The target was a cupin from Campylobacterota, a member of a protein family built around a small β-barrel. Its binding site combined exposed hydrophobic side chains on β-strands with neighboring loops, one of them rich in aspartate.

Target sequence: MSKSNLFDYTIPETDETFDTLLSHKNIKIVRIISSGDIDDKIYCQEEDEWVVILEGEAILFLNGEKRSLKKGDSCFIPAQTHHNILATKSGTMWLAVHIN

The starting design, a helical minibinder of 93 residues: NEELRRLLKESERLYKEASAEYERAKGEGAERALIQEMEHTVELNIILIIVTEQTIQENEEAGHPNEDVTEAIAHKARRVMRRTRRTIRIARQ

Co-folded model of the target and the binder:
């Protein structure tokens, strides 16, 4: 069943929950809910990604530096760019747009 | 910043140890899964060295620590160090 409200979600005990809200042509829109206990995975994707925090806050490692993101802050992560989540507040919600 | 400097020094020492064990394990033909984990921990330590140095610099330029960011980085660093030590222990037997 499709999500009808972005803010109606459950916080996972560990890591993150990914919910695809829309997949259409070259666009995929995903809601990401982060726990406060994120795996140390280093991400590198084929898609360009624009992501915004709608609840909570996080610290991201991107392009050789840390970036603190709070509610309303956005970040563009080009394809083939390594990034790591250094920290998240439990219940942080990201809205991600993947562009292939 | 005293704790971040201590963690930075320890991360640098652990990076050197982890890198040496990684090269030794590759030369001995260790399991692929172990090699991949060791490479991953080496990469994480590099990230933590960069981030810890950056946080120290930012705190000094501001004239005071950003306590939330400092604690978040310290927490991540300690977690990565524990993972790295465990991986080295496994690689040695």
């Amino acid at each position: 069943m499709s999500k009808s409200n972005l803010f109606d979600y459950t916080i996972p005990e560990t890591d993150e929950t990914f919910d695809t809200l829309l997949s259409h042509k070259n666009i995929k829109i995903v809601r990401i809910i982060s726990s406060g206990d994120i795996d140390d995975k280093i991400y590198c994707q084929e898609e360009d990604e624009w992501v915004v925090i709608l609840e909570g806050e996080a610290i991201l490692f991107l392009n050789g530096e840390k970036r603190s993101l709070k509610k309303g802050d956005s970040c563009f992560i080009p394809a083939q760019t390594h990034h790591n989540i250094l920290a998240t507040k439990s219940g942080t919600m990201w809205l991600a747009v993947h562009i292939n | 910043n005293e704790e971040l400097r201590r963690l930075l020094k320890e991360s640098e020492r652990l990076y050197k140890e982890a890198s040496a064990e990684y090269e030794r394990a590759k030369g001995e033909g260790a399991e692929r899964a172990l090699i991949q984990e060791m490479e991953h921990t080496v990469e994480l330590n590099i990230i933590l060295i960069i981030v810890t140095e950056q946080t120290i610099q930012e705190n000094e330029e501001a004239g005071h620590p950003n306590e939330d960011v400092t604690e978040a980085i310290a927490h991540k660093a300690r977690r990565v160090m524990r993972r790295t030590r465990r991986t080295i222990r496994i690689a040695r037997q």

The binder's second helix lay across the target's Ile42, Phe61 and Lys66, while its third reached the target's Ile59, Leu86 and the acidic loop from Asp37 to Asp40. A script chose the edits, applying each trial to the best design so far, called the baseline. All structures and binding changes here came from computer modelling, and none was measured.

## Trial 1: D68W

Asp68, on the binder's third helix, had no lasting contact with the target. Replacing it with tryptophan was predicted to stabilize the complex, and the edit was kept. The new ring lay against the target's Glu57, Ala58, Ile59, Thr88 and Lys89. It probably helped by covering unused surface, and perhaps by removing a negative charge near Glu57.

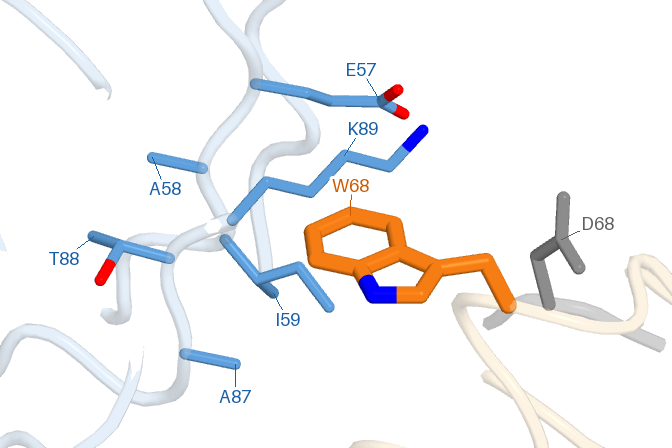
D68W, with the old side chain in gray, the new one in orange and target residues, including Glu57, Ile59 and Lys89, in blue. In every panel, a dashed line is a polar contact in that particular model; some don't hold up in repeat predictions, and the text doesn't count them.

## Trial 2: H75K

Further along that helix, His75 also lacked a regular partner on the target. With lysine there, predicted binding was essentially unchanged, and the baseline stood. The lysine found no partner either, which likely explains its lack of effect.

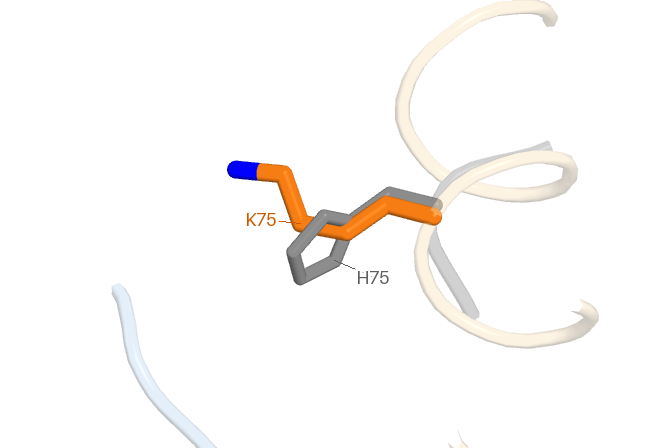
H75K, with no target residue near enough to be drawn.

## Trial 3: V51A

Val51, on the binder's second helix, touched the target's Phe61, Lys66 and Leu86. Trimming it to alanine was computed to be favorable and was carried forward. Ala51 retained only the Lys66 contact, so the contacts do not explain the gain. Possibly a smaller side chain let the helix sit more comfortably.

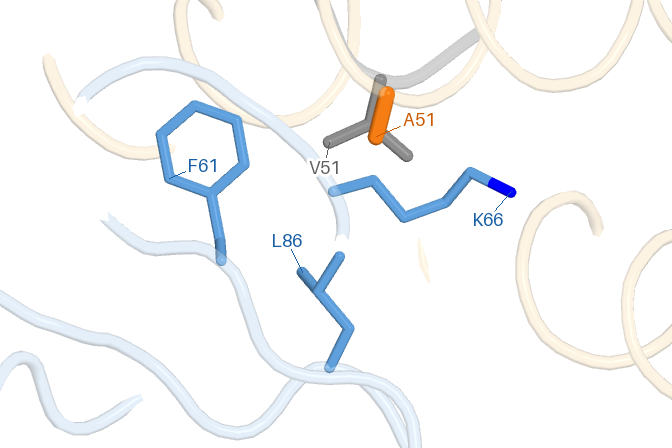
V51A beside target residues Phe61, Lys66 and Leu86.

## Trial 4: H40Y, E58W, K76T

The binder's His40 rested on target Ile42, and its Glu58 paired with target Lys66. Its Lys76 formed a salt bridge with target Asp40, hydrogen-bonded to the Asp39 backbone and touched Leu86. Together, the edits were predicted to destabilize the complex severely and were dropped.

Tyr40 gained hydrogen bonds to the target backbone, but Trp58 made no stable contact, and Thr76 bonded only to the backbone of target Leu86. Losing position 76's hold on the acidic loop was a plausible cause, though no edit was isolated.

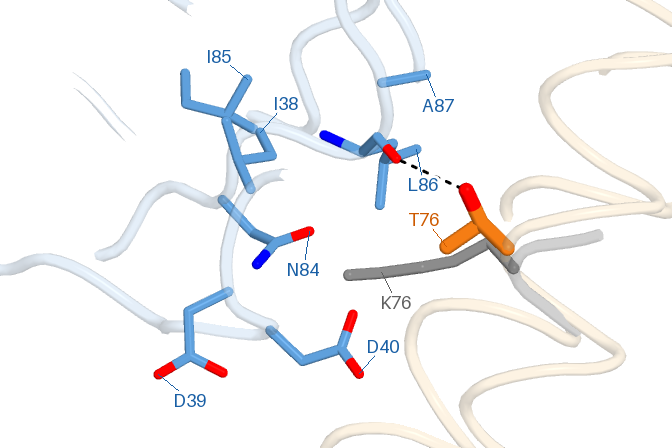
K76T with target residues including Asp39, Asp40 and Leu86.

## Trial 5: L44V

Leu44, on the binder's second helix, sat against the target's Asp40 and Ile42. Predicted binding was reduced with valine, so leucine stayed. Val44 touched the same residues, although binder Arg79 lost its salt bridge to Asp40. The shorter, β-branched side chain may have filled the space less well or suited the helix less.

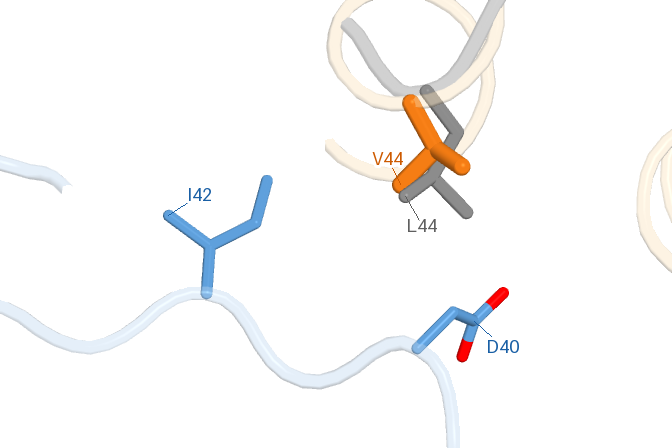
L44V next to the target's Asp40 and Ile42.

## Trial 6: I35L, H40Q, W68E

In the binder, Ile35 had no consistent target contact, His40 met target Ile42, and Trp68 covered the patch around target Ile59. This combination was predicted to be damaging and was discarded. Leu35 stayed uninvolved, and Gln40 only grazed the target. Glu68 gave up the ring's packing and put a like charge beside target Glu57, probably contributing to the loss.

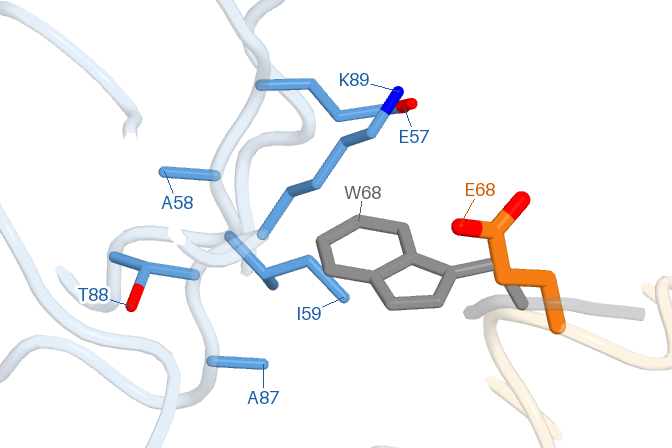
W68E with target residues including Glu57, Ile59 and Lys89.

## Trial 7: W68K

Here the binder's Trp68, spread over the target's Glu57 to Ile59, Thr88 and Lys89, was changed alone. Lysine was computed to be unfavorable, and tryptophan remained. Lys68 formed a salt bridge with target Glu57, but a complementary charge apparently could not replace broad aromatic packing.

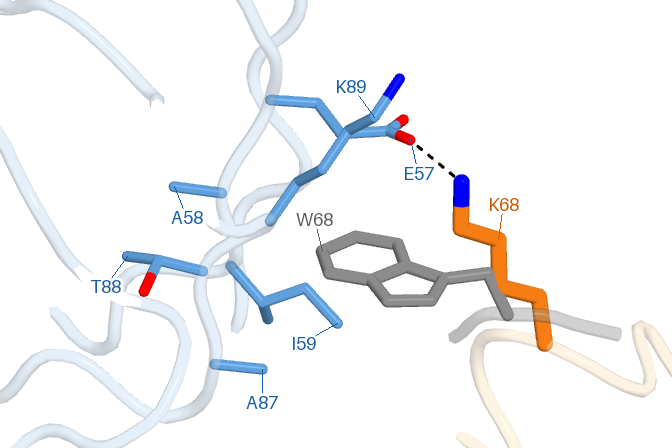
W68K near the target's Glu57, Ile59 and Thr88.

## Trial 8: E12Q, H75K, K76R

Neither Glu12, on the binder's first helix, nor His75 engaged the target, whereas Lys76 linked the target's Asp39, Asp40 and Leu86. Predicted binding was improved, and all three edits entered the baseline.

Arg76 preserved the lysine's contacts and added hydrogen bonds to the target backbone at Ile38, Ile85 and Leu86. Arginine's guanidinium group can donate to several carbonyls at once, making it the likeliest contributor. Gln12 and Lys75 stayed off the interface, but K76R was never tested alone.

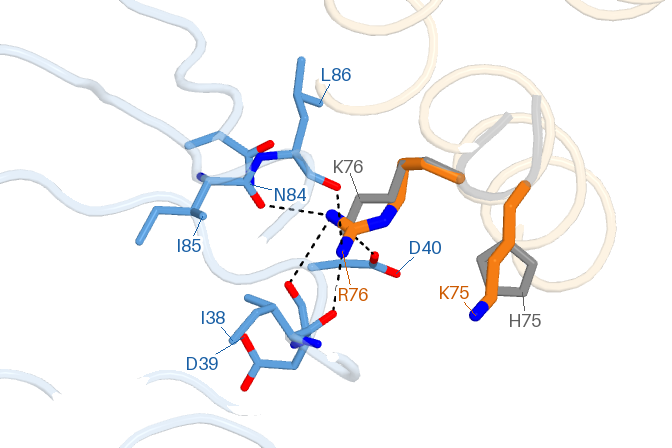
K76R and H75K with the target's Ile38 to Asp40 and Asn84 to Leu86.

## Trial 9: E43W, V80I, R83K

The binder's Glu43 leaned on target Ile42, while its Val80 brushed target Asp40 and its Arg83 formed a salt bridge there. The edits were predicted to be tolerated, with no clear gain, and were not kept. Trp43 only skimmed Ile42, Ile80 had no lasting contact, and Lys83 preserved the bridge. A large ring seemed to offer little without a surface to lie on.

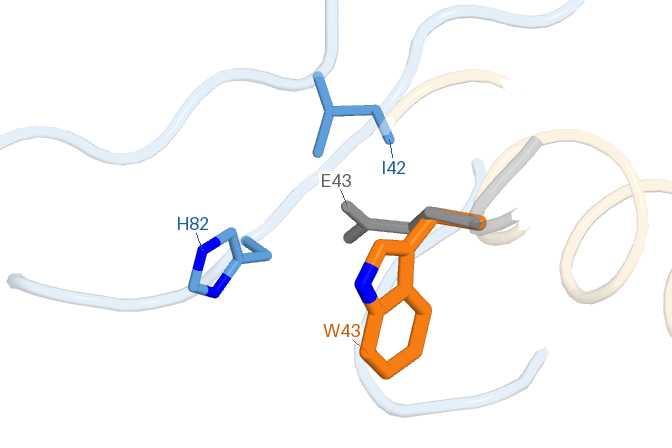
E43W beside target residues Ile42 and His82.

## Trial 10: V69I

Val69, on the binder's third helix, touched target Ile59. Isoleucine left predicted binding about the same, so the baseline held. Ile69 met the same residue, suggesting that the extra carbon added little, and binder Arg76 lost its bond to the target's Asp39 backbone.

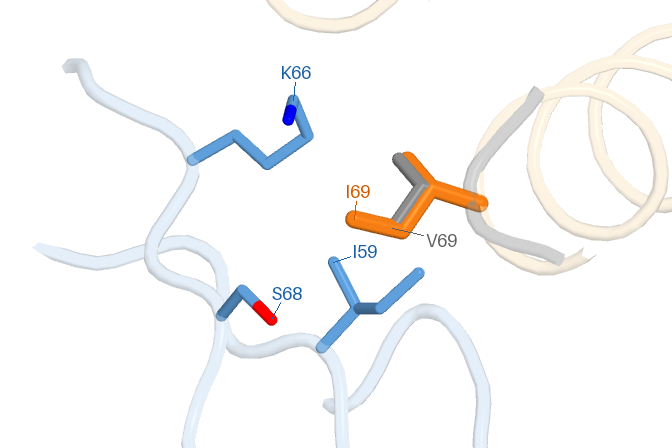
V69I with the target's Ile59, Lys66 and Ser68.

## Trial 11: A51I, Q54I, R79K

The binder's Ala51 and Gln54 both touched target Lys66, with Gln54 also hydrogen-bonding to its backbone. Binder Arg79 engaged the target's Asp37, Asp40 and Ile38 backbone. The set was computed to be strongly unfavorable and was rejected.

Ile51 regained the contacts valine had made, Ile54 lost the hydrogen bond, and Lys79 lost the Asp40 bridge. Binder Ile73 also came away from target Ile59 and Lys66. Crowding at position 51 would fit the V51A result, although the edits' effects could not be separated.

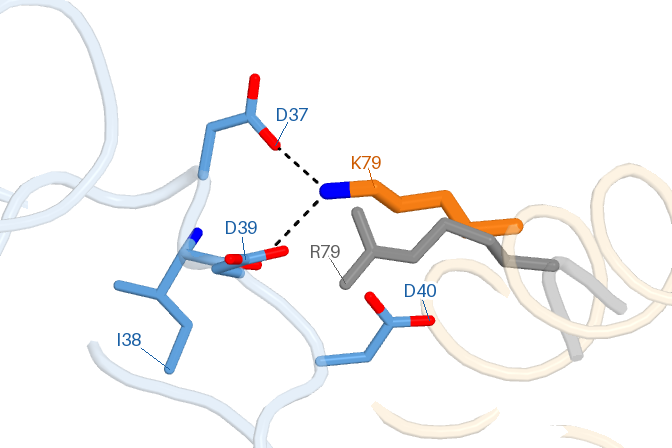
R79K beside the target loop from Asp37 to Asp40.

## Trial 12: S11T, V69I, R79Q

The binder's Ser11 lay outside the interface, its Val69 touched target Ile59, and its Arg79 held the acidic loop. These edits were predicted to be advantageous and made the new baseline.

Neither Thr11 nor Gln79 kept up any target contact, and Ile69 still met Ile59. Elsewhere, binder His40 and Glu43 gained hydrogen bonds to target Asp40 and His82, respectively, while binder Arg76 exchanged its Asp40 salt bridge for packing. Since V69I alone had been neutral, a wider adjustment may have helped, but the contacts offer no clear explanation.

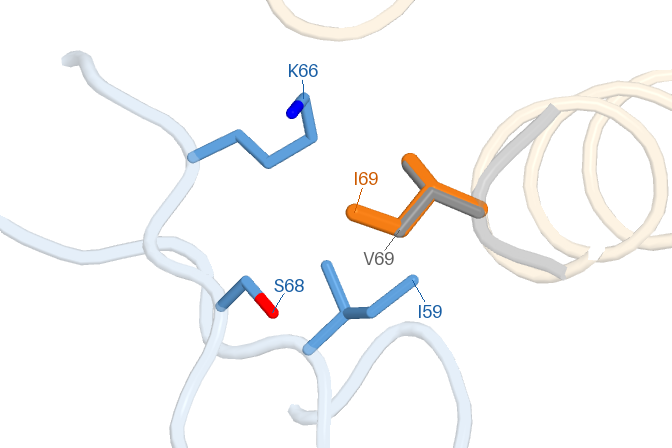
V69I near target residues Ile59, Lys66 and Ser68.

## Trial 13: I50S, W68K, I69Y

Binder Ile50 rested on target Phe61, while binder Trp68 and Ile69 shared the surface around target Ile59. Predicted binding was sharply reduced, and the baseline stayed. Ser50 still touched Phe61 and bonded to the target's Gly64 backbone, Lys68 paired with target Glu57, and Tyr69 reached target Ile59 and Ser68. W68K had been unfavorable alone, and the larger drop suggested a further cost from at least one other edit.

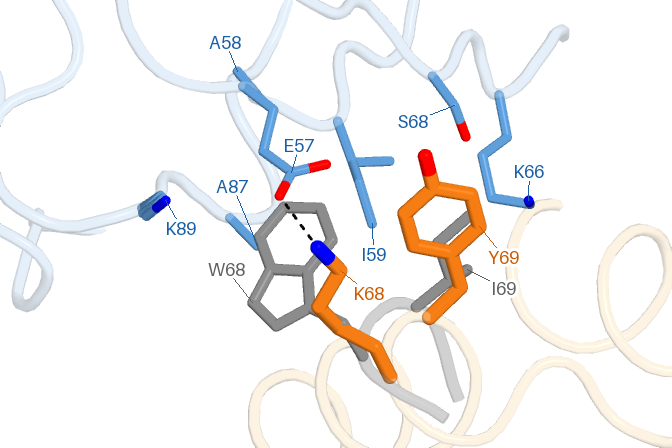
W68K and I69Y with target residues including Glu57, Ile59 and Ser68.

## Trial 14: I73R

Ile73, on the binder's third helix, nestled against the target's Lys66 and Leu86. Arginine was predicted to be highly damaging and was not adopted. No reliable bound arrangement emerged, leaving its contacts unknown. A long, positive side chain would plausibly fit badly between a leucine and another positive residue.

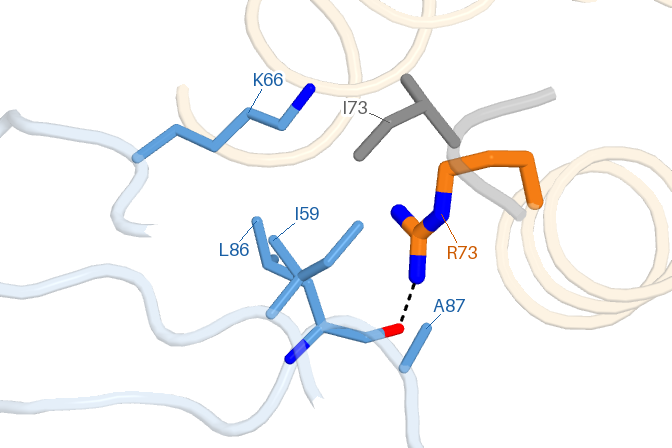
I73R with the target's Ile59, Lys66, Leu86 and Ala87.

## Trial 15: E58K, I69T, I73V

The binder's Glu58 paired with target Lys66, its Ile69 touched target Ile59, and its Ile73 met target Lys66 and Leu86. The edits were predicted to destabilize the complex and were set aside. Lys58 lost the salt bridge, Thr69 stayed on Ile59, and Val73 scarcely reached Lys66. Thinner hydrophobic packing, the reversed charge or both could have been responsible.

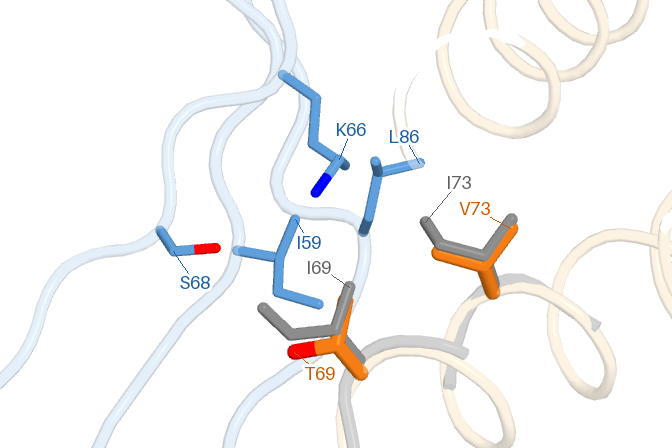
I69T and I73V beside target residues Ile59, Lys66 and Leu86.

## Trial 16: E58A

This edit changed only Glu58, the second-helix residue paired with target Lys66. Alanine was predicted to be tolerated but no better, so glutamate remained. The salt bridge vanished, while binder Gln54 gained a bond to the target's Gly64 backbone. Either the bridge was worth little or the new bond compensated.

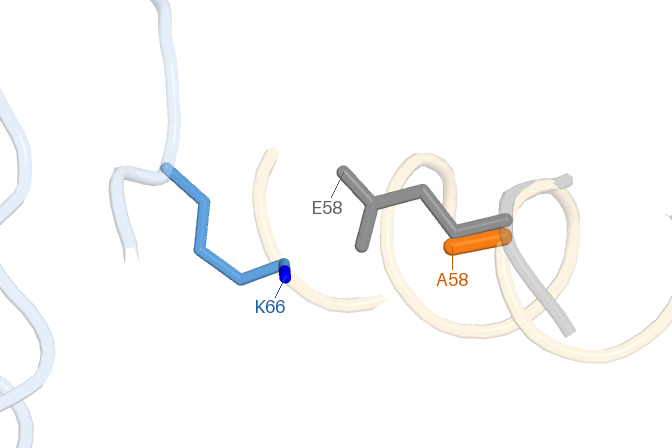
E58A next to the target's Lys66.

## Trial 17: I50Y

Ile50, also on the binder's second helix, lay against target Phe61. With tyrosine, predicted binding was effectively unchanged, and the edit was not retained. Tyr50 kept that contact, and binder Ala51 and Gln54 picked up others without evident benefit. Phe61 seemed to accept either an aliphatic or an aromatic neighbor.

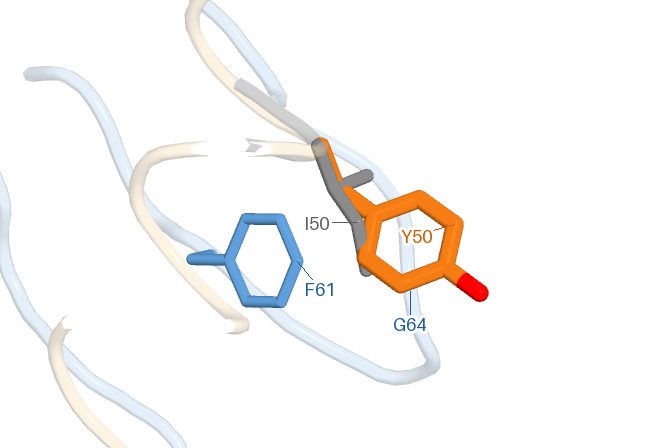
I50Y with target residues Phe61 and Gly64.

## The final design

The best design came from trial 12 and carried S11T, E12Q, V51A, D68W, V69I, H75K, K76R and R79Q. Its predicted binding was greatly improved over the start, and its interface was modelled with confidence.

Final sequence: NEELRRLLKETQRLYKEASAEYERAKGEGAERALIQEMEHTVELNIILIIATEQTIQENEEAGHPNEWITEAIAKRARQVMRRTRRTIRIARQ

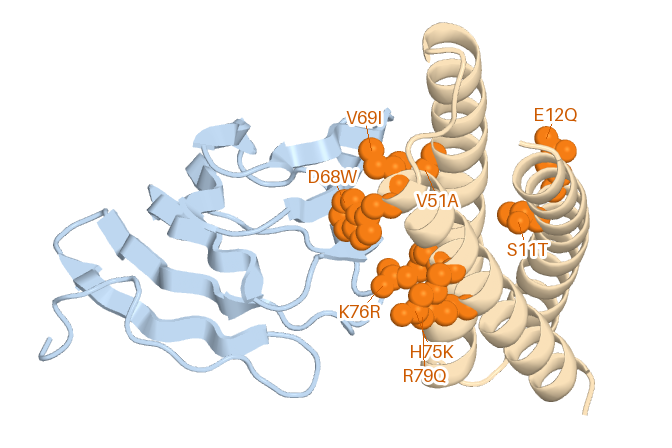
The final complex, with the target in pale blue, the binder in pale orange and side chains that differ from the start as orange spheres.

## What this target wants from a binder

On the binder's third helix, the predictions favored tryptophan at 68 to cover the patch around target Ile59, valine or isoleucine at 69, and isoleucine at 73 against target Lys66 and Leu86. Arginine at 76 appeared well suited to the target backbone around Ile38 and Ile85, although that evidence came from combined edits.

On the second helix, they favored leucine at 44 and a small alanine at 51. Binder Ile47 and Ile50 covered the target's Ile42 and Phe61 region, flanked by hydrogen bonds from binder His40, Glu43 and Gln54. The salt bridges from binder positions 58 and 79 looked dispensable.

The predictions argued against a charged residue at 68, arginine at 73, valine at 44, extra bulk at 51 and, less certainly, a short side chain at 76. Overall, they favored well-fitted packing and hydrogen bonds to the target backbone over additional charge pairs.